The target was the KH type-2 domain of the chloroplastic GTPase ERA1 from Zea mays.

Target sequence: YRQEIPYSCQVNVVSYKSRPAAKDFIQVEILVEKESQRGIILGKDGKSIKMLATASRLDIEDFLQKKVYLEVEVKVKE

Starting antibody Fv, numbered sequentially along each chain: VH: QVQLVQSGAEVKKPGASVKVSCKGSGYDFIKFDIHWVRQAPGQRLEWIGEINSKDGTTRYNQKFKGRVTLTVDISASTAYMELSSLRSEDTAVYYCARELDPDEDSEIWGQGTLVTVSS VL: DVVMTQSPLSLPVTPGEPASISCRSSQSLINRFRENNLNWYLQKPGQSPQLLIYGGSNRASGVPDRFSGSGSGTDFTLKISRVEAEDVGVYYCMQSFKIPHTFGQGTKVEIK

Folding the sequences together gives this model.
């Protein structure tokens, strides 16, 4: 998993589930420091995060040569 | 219970289009891709394409380039396959299938939809 | 396209005896994690295909243990240790490694 987010963001893999010759299930969280940063990443009506999630899934699938279900959540760091 | 239920048989003339529906139930629709496969009478199975149920991304068999469109309606838990510019050689049973759920070791197929193209 | 070749195409069997079906691909089906992208299906008369084996050797849910898959890369085998009358139908191998996914010709298994 090689996507880089701005220095003030942290990307964590919350869950990775795999079976032989079957789709991997991956949950990722993006931790930001402020709600305003969360809003920027989500975008209007969640549009930016949807586009990021689709692009990220396709990149991961190309790298792994395996299908992936990708779930991405943006959270504010406590 | 997990199942895929397809729309009923269709009779079409050459040059027409057909749209087959595939409704999923009993599972989380967005977690698994839907594949489309057809079988002409007496022939082997032929893969048409797949669609990601979450984001609508598609991959197609180039044999059908420009004639097939796969879509999903998440709110209805339904996938669709539309095939245009029909020819007599498109006469086949069309299946939808939900990809393997690795937690259940199961792959689910619809009952099939016969599409007959005749003049 | 990856060509999948099955042998034999017709397999008459006596109940209680073993059966074996071969499948060969024109390209290796192993991904970078050394997983084989090869499935076996049974299509009983008048029914939709049903998954028997995935990943070369993993039995799908509800598939009796008399069915087993083996092989790797380009050569795969489905074995039925003791054929039962309910096992009749057409068996297909299918590769899911390259687009388009492709099926073998089918092997018709029938009671002798």
């Amino acid at each position: 998993y090689r996507q880089e987010i701005p220095y003030s963001c942290q990307v964590n893999v919350v869950s990775y589930k795999s079976r032989p010759a079957a789709k991997d299930f991956i949950q990722v969280e993006i931790l930001v420091e402020k709600e305003s940063q969360r809003g920027i990443i989500l975008g209007k009506d969640g549009k930016s995060i949807k586009m990021l999630a689709t692009a990220s899934r396709l990149d991961i699938e190309d790298f792994l040569q395996k299908k992936v279900y990708l779930e991405v959540e943006v959270k504010v760091k406590e | 219970q997990v199942q895929l239920v397809q729309s009923g048989a269709e009779v079409k003339k050459p040059g027409a289009s057909v749209k087959v529906s595939c409704k999923g139930s009993g599972y989380d629709f967005i977690k698994f891709d839907i594949h489309w496969v057809r079988q002409a009478p007496g022939q082997r199975l032929e893969w048409i394409g797949e669609i990601n149920s979450k984001d609508g991304t598609t991959r197609y068999n180039q044999k059908f380039k420009g004639r097939v469109t796969l879509t999903v309606d998440i709110s209805a838990s339904t996938a669709y396959m539309e095939l245009s510019s029909l020819r007599s050689e498109d006469t086949a049973v069309y299946y939808c299938a939900r990809e393997l759920d690795p937690d259940e070791d199961s792959e689910i197929w619809g009952q099939g939809t016969l599409v007959t193209v005749s003049s | 396209d990856v060509v999948m070749t099955q042998s034999p195409l017709s397999l008459p069997v006596t109940p209680g005896e073993p059966a074996s079906i071969s499948c060969r691909s024109s390209q290796s089906l192993i991904n970078r994690f050394r997983e084989n992208n090869l499935n076996w299906y049974l299509q009983k008369p008048g029914q939709s295909p049903q998954l028997l084996i995935y990943g070369g050797s993993n039995r799908a849910s509800g598939v009796p243990d008399r069915f087993s898959g083996s092989g790797s890369g380009t050569d795969f085998t489905l074995k039925i240790s003791r054929v039962e009358a309910e096992d009749v139908g057409v068996y297909y191998c299918m590769q899911s490694f390259k687009i388009p996914h492709t099926f073998g010709q089918g092997t018709k298994v029938e009671i002798k």

All structures and effects on binding described here were computed predictions, not measurements.

The first variant combined H:K31I, H:D103E and H:E104T (H: and L: mark the heavy and light chains; target residues have no prefix). H:Lys31 in CDR-H1 lay against Tyr69, while in CDR-H3, H:Asp103 formed a salt bridge with Arg19 and H:Glu104 had no steady partner. The edits were predicted to be neutral, leaving the starting design as the baseline. Isoleucine added packing on Phe25 and kept a hydrogen bond from its backbone to Lys23, and glutamate preserved the salt bridge.

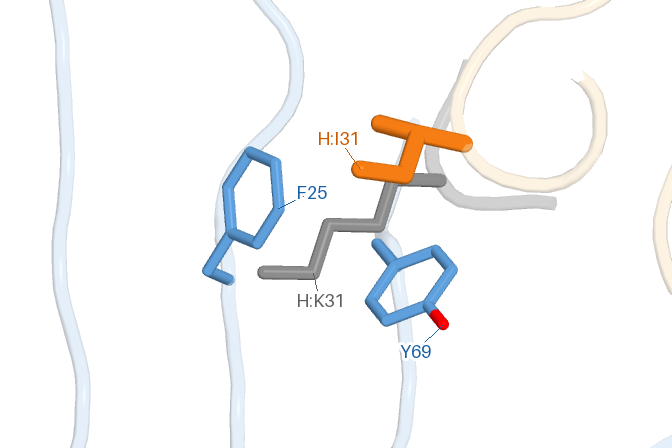
H:K31I beside Phe25 and Tyr69, with the old side chain gray, the new one orange and target residues blue. Dashes in these pictures mark polar contacts in a single prediction; some don't hold up in repeat predictions, and the text doesn't count them.

H:K31F was paired with H:N52Q, which lengthened a CDR-H2 residue that grazed Arg57. The predicted effect was strongly negative. The complex could not be modelled reliably, so no contacts explained the loss.

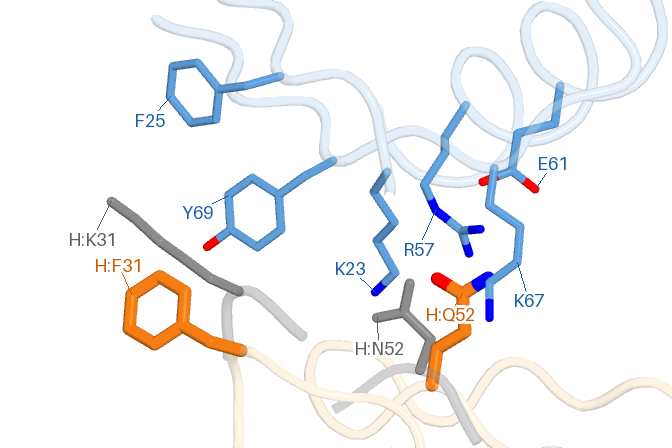
H:K31F and H:N52Q near Phe25, Arg57 and Tyr69.

Next came L:E35D and L:N58V. L:Glu35 in CDR-L1 rested on Pro20 and Ala21 and paired with Lys66; L:Asn58 in CDR-L2 made no steady contact. This variant was predicted to be neutral. Aspartate kept the packing but lost the salt bridge, presumably through its shorter reach.

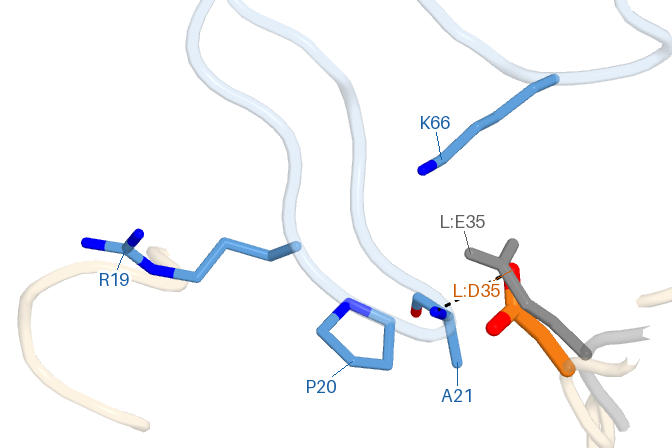
L:E35D with Pro20, Ala21 and Lys66.

H:I30T and H:K31F altered neighbors that respectively brushed and packed against Tyr69. Together they were predicted to be deleterious. Both contacts survived, and although H:Glu99 stopped packing on Lys23, the cause was unclear.

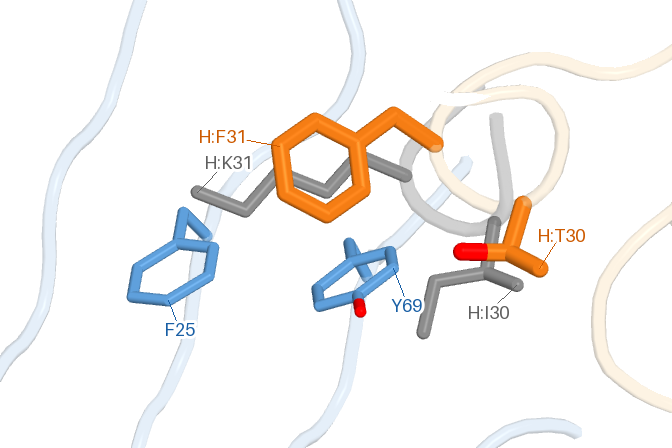
H:I30T and H:K31F beside Phe25 and Tyr69.

Another variant carried H:K54Q, L:F33Y and L:E35P. H:Lys54 lay along Tyr69 and hydrogen-bonded to the Leu70 backbone, L:Phe33 touched Leu64, and L:Glu35 bonded to Ala21 and Lys66. The predicted effect was negative, and no dependable model emerged. Proline cannot reproduce glutamate's polar contacts, which may have contributed.

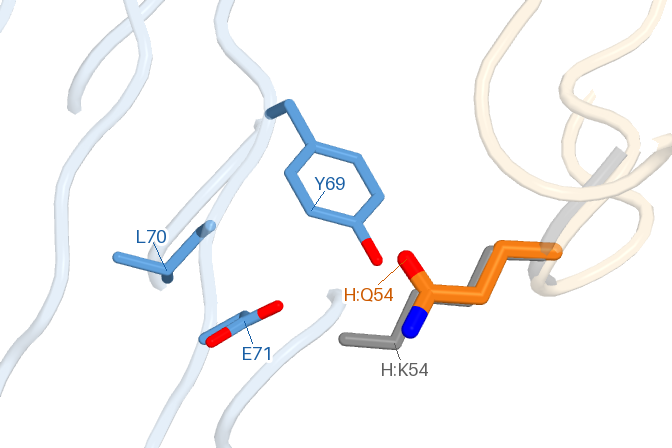
H:K54Q with Tyr69, Leu70 and Glu71.

L:F33L and L:N58Y replaced the ring on Leu64 and the unengaged CDR-L2 asparagine. The pair was predicted to be strongly beneficial and became the baseline. Leucine lay against Lys66, tyrosine reached Pro20 and Ala21, and L:Asn31 and L:Glu35 gained packing on Gln65 and Lys66, respectively. Broader coverage of these target loops probably helped, although neither edit was tested alone.

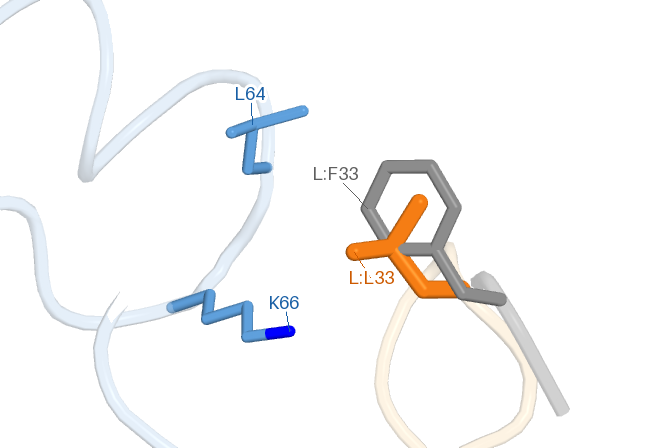
L:F33L beside Leu64 and Lys66.

On this baseline, H:K31I, H:T57S and L:E35P were introduced. H:Lys31 now touched both Phe25 and Tyr69, H:Thr57 hydrogen-bonded to Arg57, and L:Glu35 spanned Pro20, Ala21 and Lys66. A large negative effect was predicted. Isoleucine and serine preserved their predecessors' contacts, whereas proline held none, making the loss of glutamate's link between the target loops the likeliest cause.

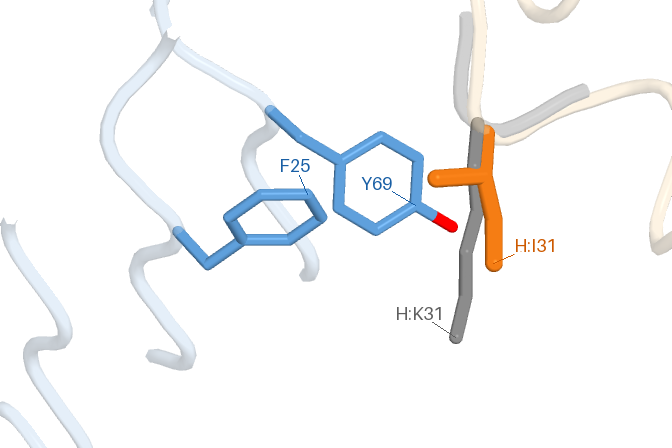
H:K31I with Phe25 and Tyr69.

H:D103E, L:N37M and L:I99T changed loosely engaged positions: H:Asp103 now only grazed Arg19, and neither light-chain residue had a steady partner. The predicted effect was slightly positive, and all three edits entered the baseline. Methionine reached Ala21, while L:Arg32 and L:Leu33 settled against Leu64. This added nonpolar contact may explain the small gain.

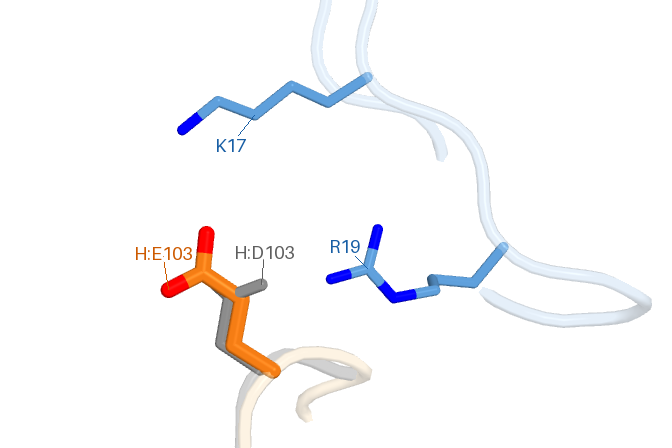
H:D103E near Lys17 and Arg19.

H:K31E, L:L33K and L:F97V followed. H:Lys31 lay on Phe25 and Tyr69, L:Leu33 on Leu64 and Lys66, and L:Phe97 of CDR-L3 on Gln65. The combination was predicted to be neutral. That packing persisted, and L:Lys33 bonded to Ser18 and Asp24, gains perhaps offset by repulsion from Lys66 and the lost salt bridge between H:Asp33 and Lys23.

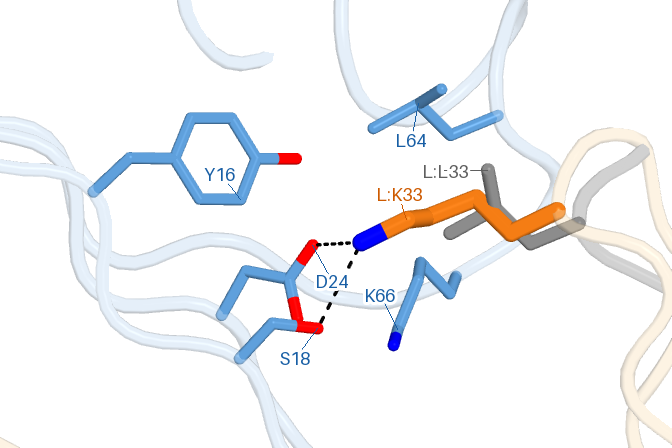
L:L33K among Ser18, Asp24, Leu64 and Lys66.

The next variant contained H:I30V, H:D33E and L:G55Y. H:Asp33 paired with both Lys23 and Lys67, while H:Ile30 skimmed Tyr69 and L:Gly55 skimmed Ala21. These edits were predicted to be strongly deleterious. With no trustworthy model, a misplaced carboxylate or crowding by tyrosine remained only conjectures.

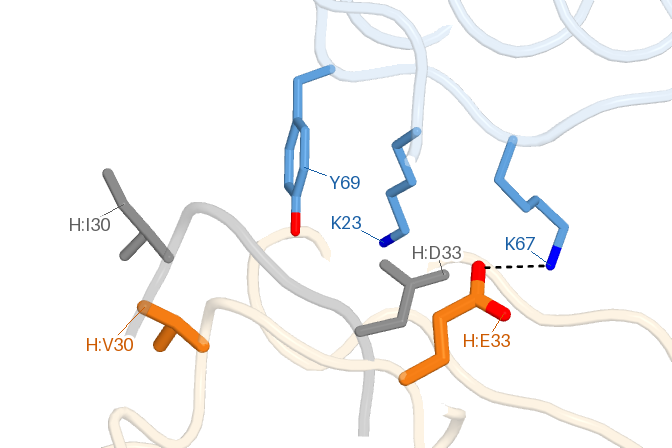
H:D33E and H:I30V with Lys23, Lys67 and Tyr69.

L:I30S, L:M37A and L:S96D replaced, in order, a residue brushing Gln65, the methionine on Ala21 and a serine without steady contacts. Their predicted effect was negative. Alanine no longer reached Ala21, aspartate found no partner, and H:Arg59 lost its salt bridge to Glu61. Either lost contact could have mattered.

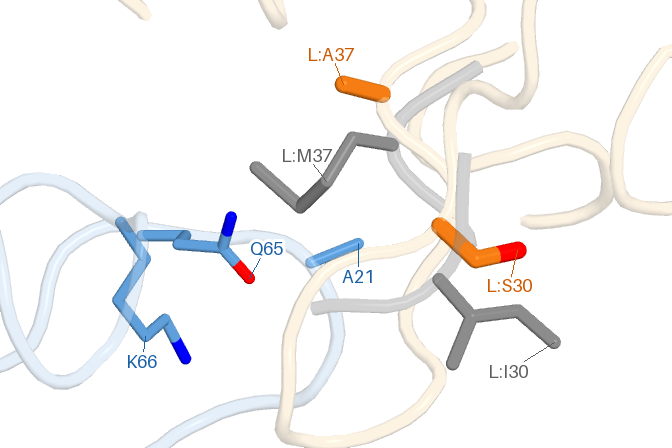
L:M37A and L:I30S near Ala21, Gln65 and Lys66.

H:K31I and L:L33E revisited the lysine on Phe25 and Tyr69 and the leucine on Leu64 and Lys66. Essentially no change was predicted. Both replacements kept the packing, and glutamate added a hydrogen bond to Tyr16 and a salt bridge to Lys66. It also approached Asp24, suggesting that either charge at this position meets repulsion as well as attraction.

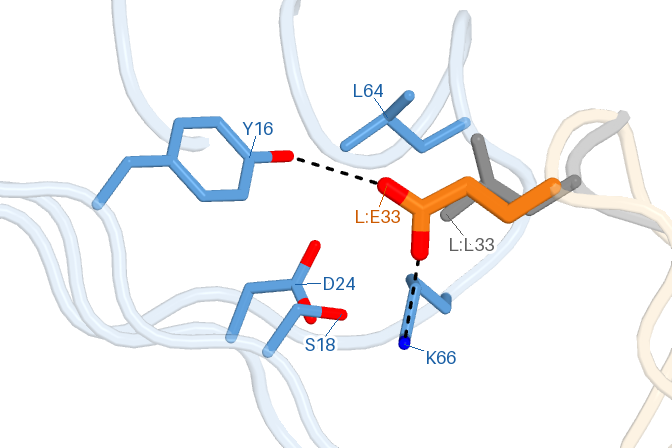
L:L33E among Tyr16, Asp24, Leu64 and Lys66.

The same packing residues were changed by H:K31F and L:L33Q, alongside H:G56R at a CDR-H2 position lacking steady contacts. The predicted effect was neutral. Glutamine hydrogen-bonded to Tyr16, Asp24 and Lys66, phenylalanine packed on Tyr69 but not Phe25, and arginine stayed free. The new bonds may merely have replaced bonds to water.

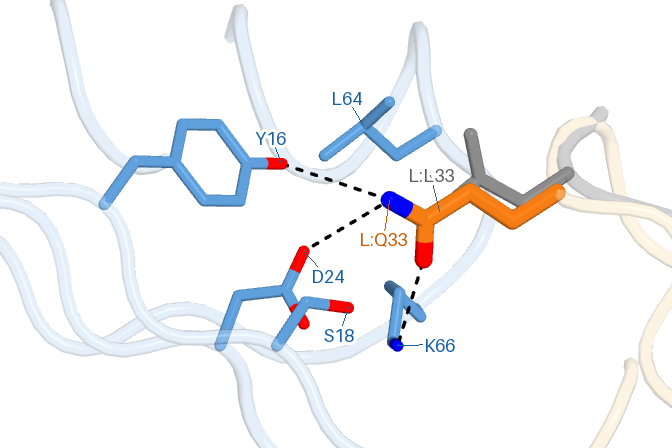
L:L33Q with Tyr16, Asp24, Leu64 and Lys66.

H:D33Y, L:R32Y and L:L33D came next. H:Asp33 bridged Lys23 and Lys67, L:Arg32 hydrogen-bonded along Phe63 to Gln65, and L:Leu33 touched Leu64 and Lys66. The variant was predicted to be strongly deleterious. H:Tyr33 bonded to Arg57 and Glu61 but gave up the salt bridges, L:Tyr32 lost the bonds to Phe63 and Gln65, and L:Asp33 paired with Lys66 close to the like-charged Asp24. Removing the acid between Lys23 and Lys67 was plausibly costly, though its share could not be separated.

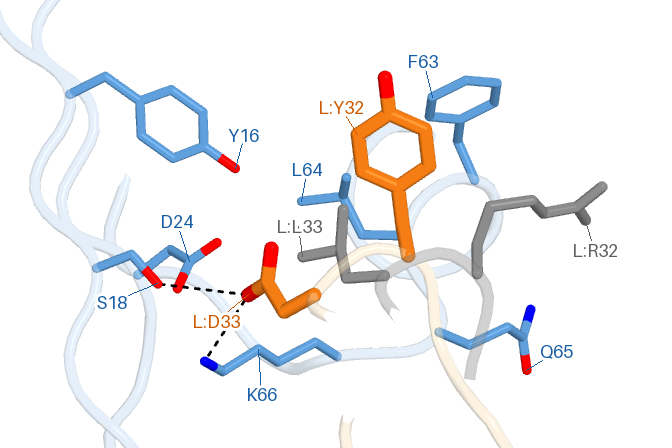
L:R32Y and L:L33D near Asp24, Phe63, Leu64, Gln65 and Lys66.

H:D55E, H:P102W and L:R32M were then combined. H:Asp55 held Thr54 and Arg57, H:Pro102 nestled against Arg19, Ala22 and Phe25, and L:Arg32 ran along Phe63 to Gln65. The predicted effect was negative. Glutamate retained its partners, tryptophan exchanged Ala22 for Lys17, and methionine lost the hydrogen bonds to Phe63 and Gln65. As in the preceding variant, H:Phe32 also left Phe25, so disruption on either chain could have been responsible.

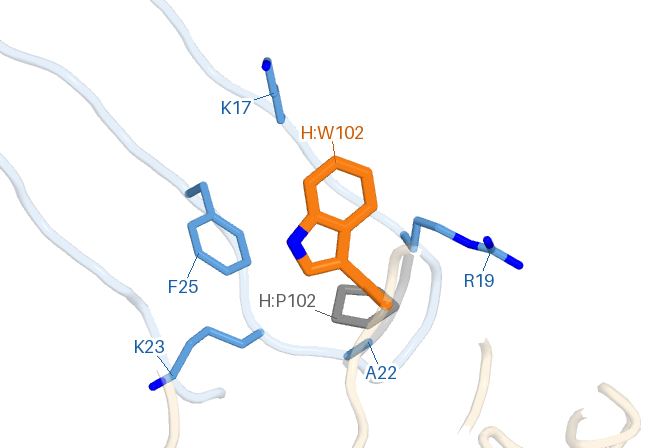
H:P102W with Lys17, Arg19, Ala22 and Phe25.

H:N52S, H:P102A and L:Y58L each reduced side-chain size. The asparagine had packed on Arg57, the proline on Arg19, Ala22 and Phe25, and the tyrosine on Pro20. The set was predicted to be neutral. Serine only grazed Arg57, alanine retained Arg19 and leucine still covered Pro20, suggesting that the extra bulk was dispensable.

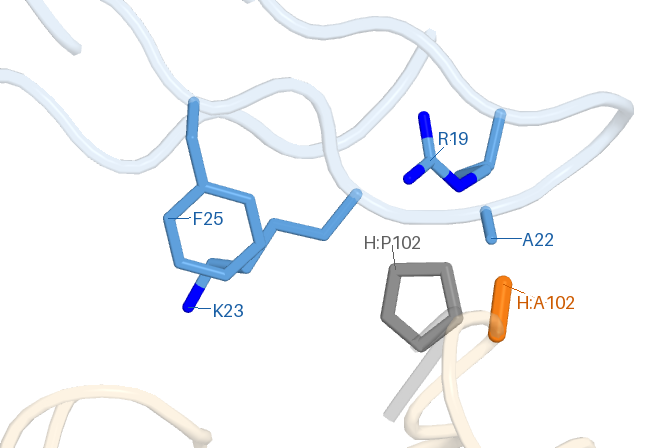
H:P102A beside Arg19, Ala22 and Phe25.

H:K31I, H:G56R and H:E104T brought earlier edits together; of the old residues, only H:Lys31 had steady contacts, with Lys23, Phe25 and Tyr69. The variant was predicted to be slightly beneficial and became the baseline. Isoleucine kept those contacts, and arginine and threonine made none, so the contacts did not explain the gain.

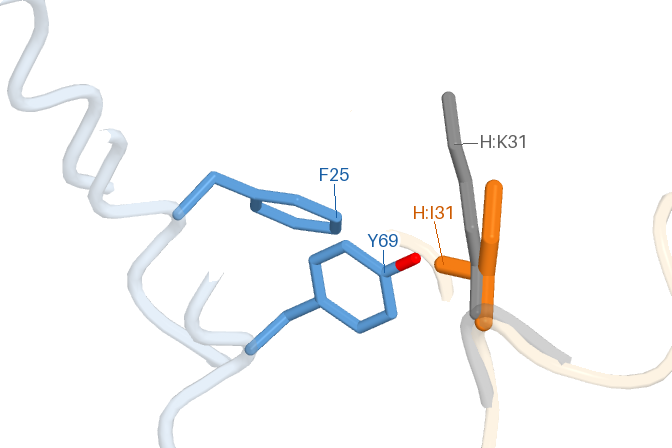
H:K31I near Phe25 and Tyr69.

H:F32D and L:N36F replaced the ring against Phe25 and an asparagine brushing Ala21. The predicted effect was strongly negative. Aspartate gained a salt bridge to Lys23, but neighboring H:Ile31 lost its hold on Lys23, Phe25 and Tyr69, while L:Phe36 remained marginal. The new charge pair apparently could not compensate for disrupted CDR-H1 packing.

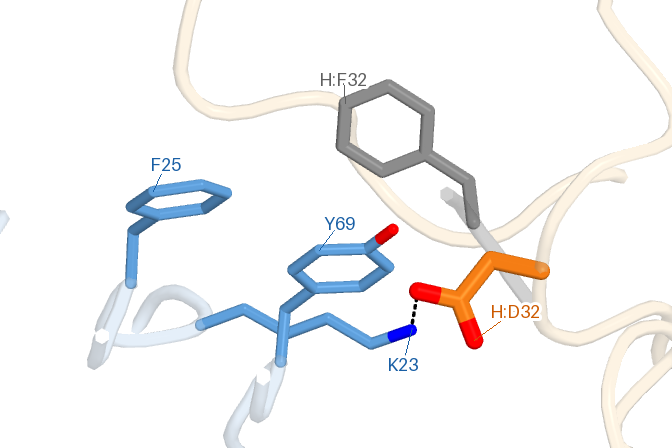
H:F32D with Lys23, Phe25 and Tyr69.

H:I30R and L:F97S altered a residue skimming Tyr69 and the ring on Gln65. They were predicted to be neutral and were not retained. Arginine stayed peripheral and serine lost Gln65, suggesting that this CDR-L3 contact contributed little.

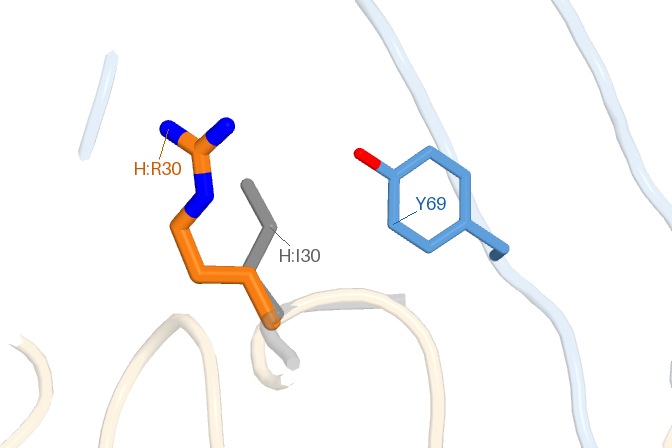
H:I30R beside Tyr69.

The best design therefore carried H:K31I, H:G56R, H:D103E, H:E104T, L:F33L, L:N37M, L:N58Y and L:I99T. It was predicted to be a large improvement on the start, with moderate confidence in the modelled interface.

Final sequence: VH: QVQLVQSGAEVKKPGASVKVSCKGSGYDFIIFDIHWVRQAPGQRLEWIGEINSKDRTTRYNQKFKGRVTLTVDISASTAYMELSSLRSEDTAVYYCARELDPETDSEIWGQGTLVTVSS VL: DVVMTQSPLSLPVTPGEPASISCRSSQSLINRLRENMLNWYLQKPGQSPQLLIYGGSYRASGVPDRFSGSGSGTDFTLKISRVEAEDVGVYYCMQSFKTPHTFGQGTKVEIK

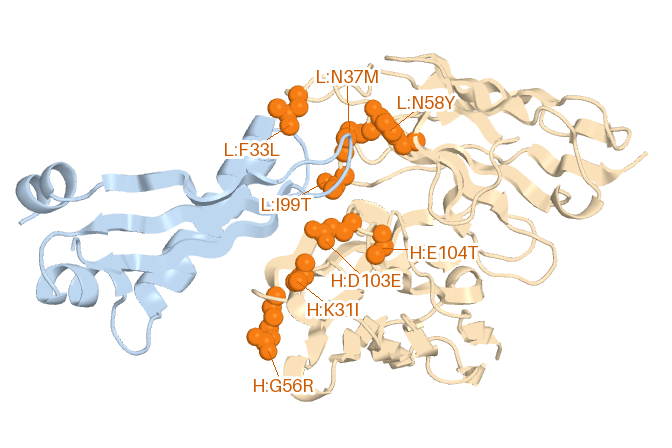
The final complex, with the target pale blue, the binder pale orange and side chains that differ from the start as orange spheres.

Against this target, the predictions favor acidic heavy-chain residues facing the basic surface: H:Asp33, H:Glu50 and H:Glu99 around Lys23 and Lys67, and H:Asp55 at Arg57, although H:Glu50 and H:Glu99 were never varied. They also favor an aromatic H:Phe32 on Phe25, beside a more permissive position 31 that packs on Tyr69 and bonds to Lys23 through its backbone.

On the light chain, they favor L:Arg32 hydrogen-bonding along Phe63 to Gln65, an acid at position 35, and nonpolar cover for Pro20 and Ala21 from methionine at 37 and tyrosine or leucine at 58. Position 33 accepts leucine or a long polar side chain that packs on Leu64 and Lys66. Although the evidence comes from combined edits, the predictions argue against replacing H:Asp33, H:Phe32 or L:Arg32, placing proline at light-chain position 35, or trading established packing for an extra salt bridge.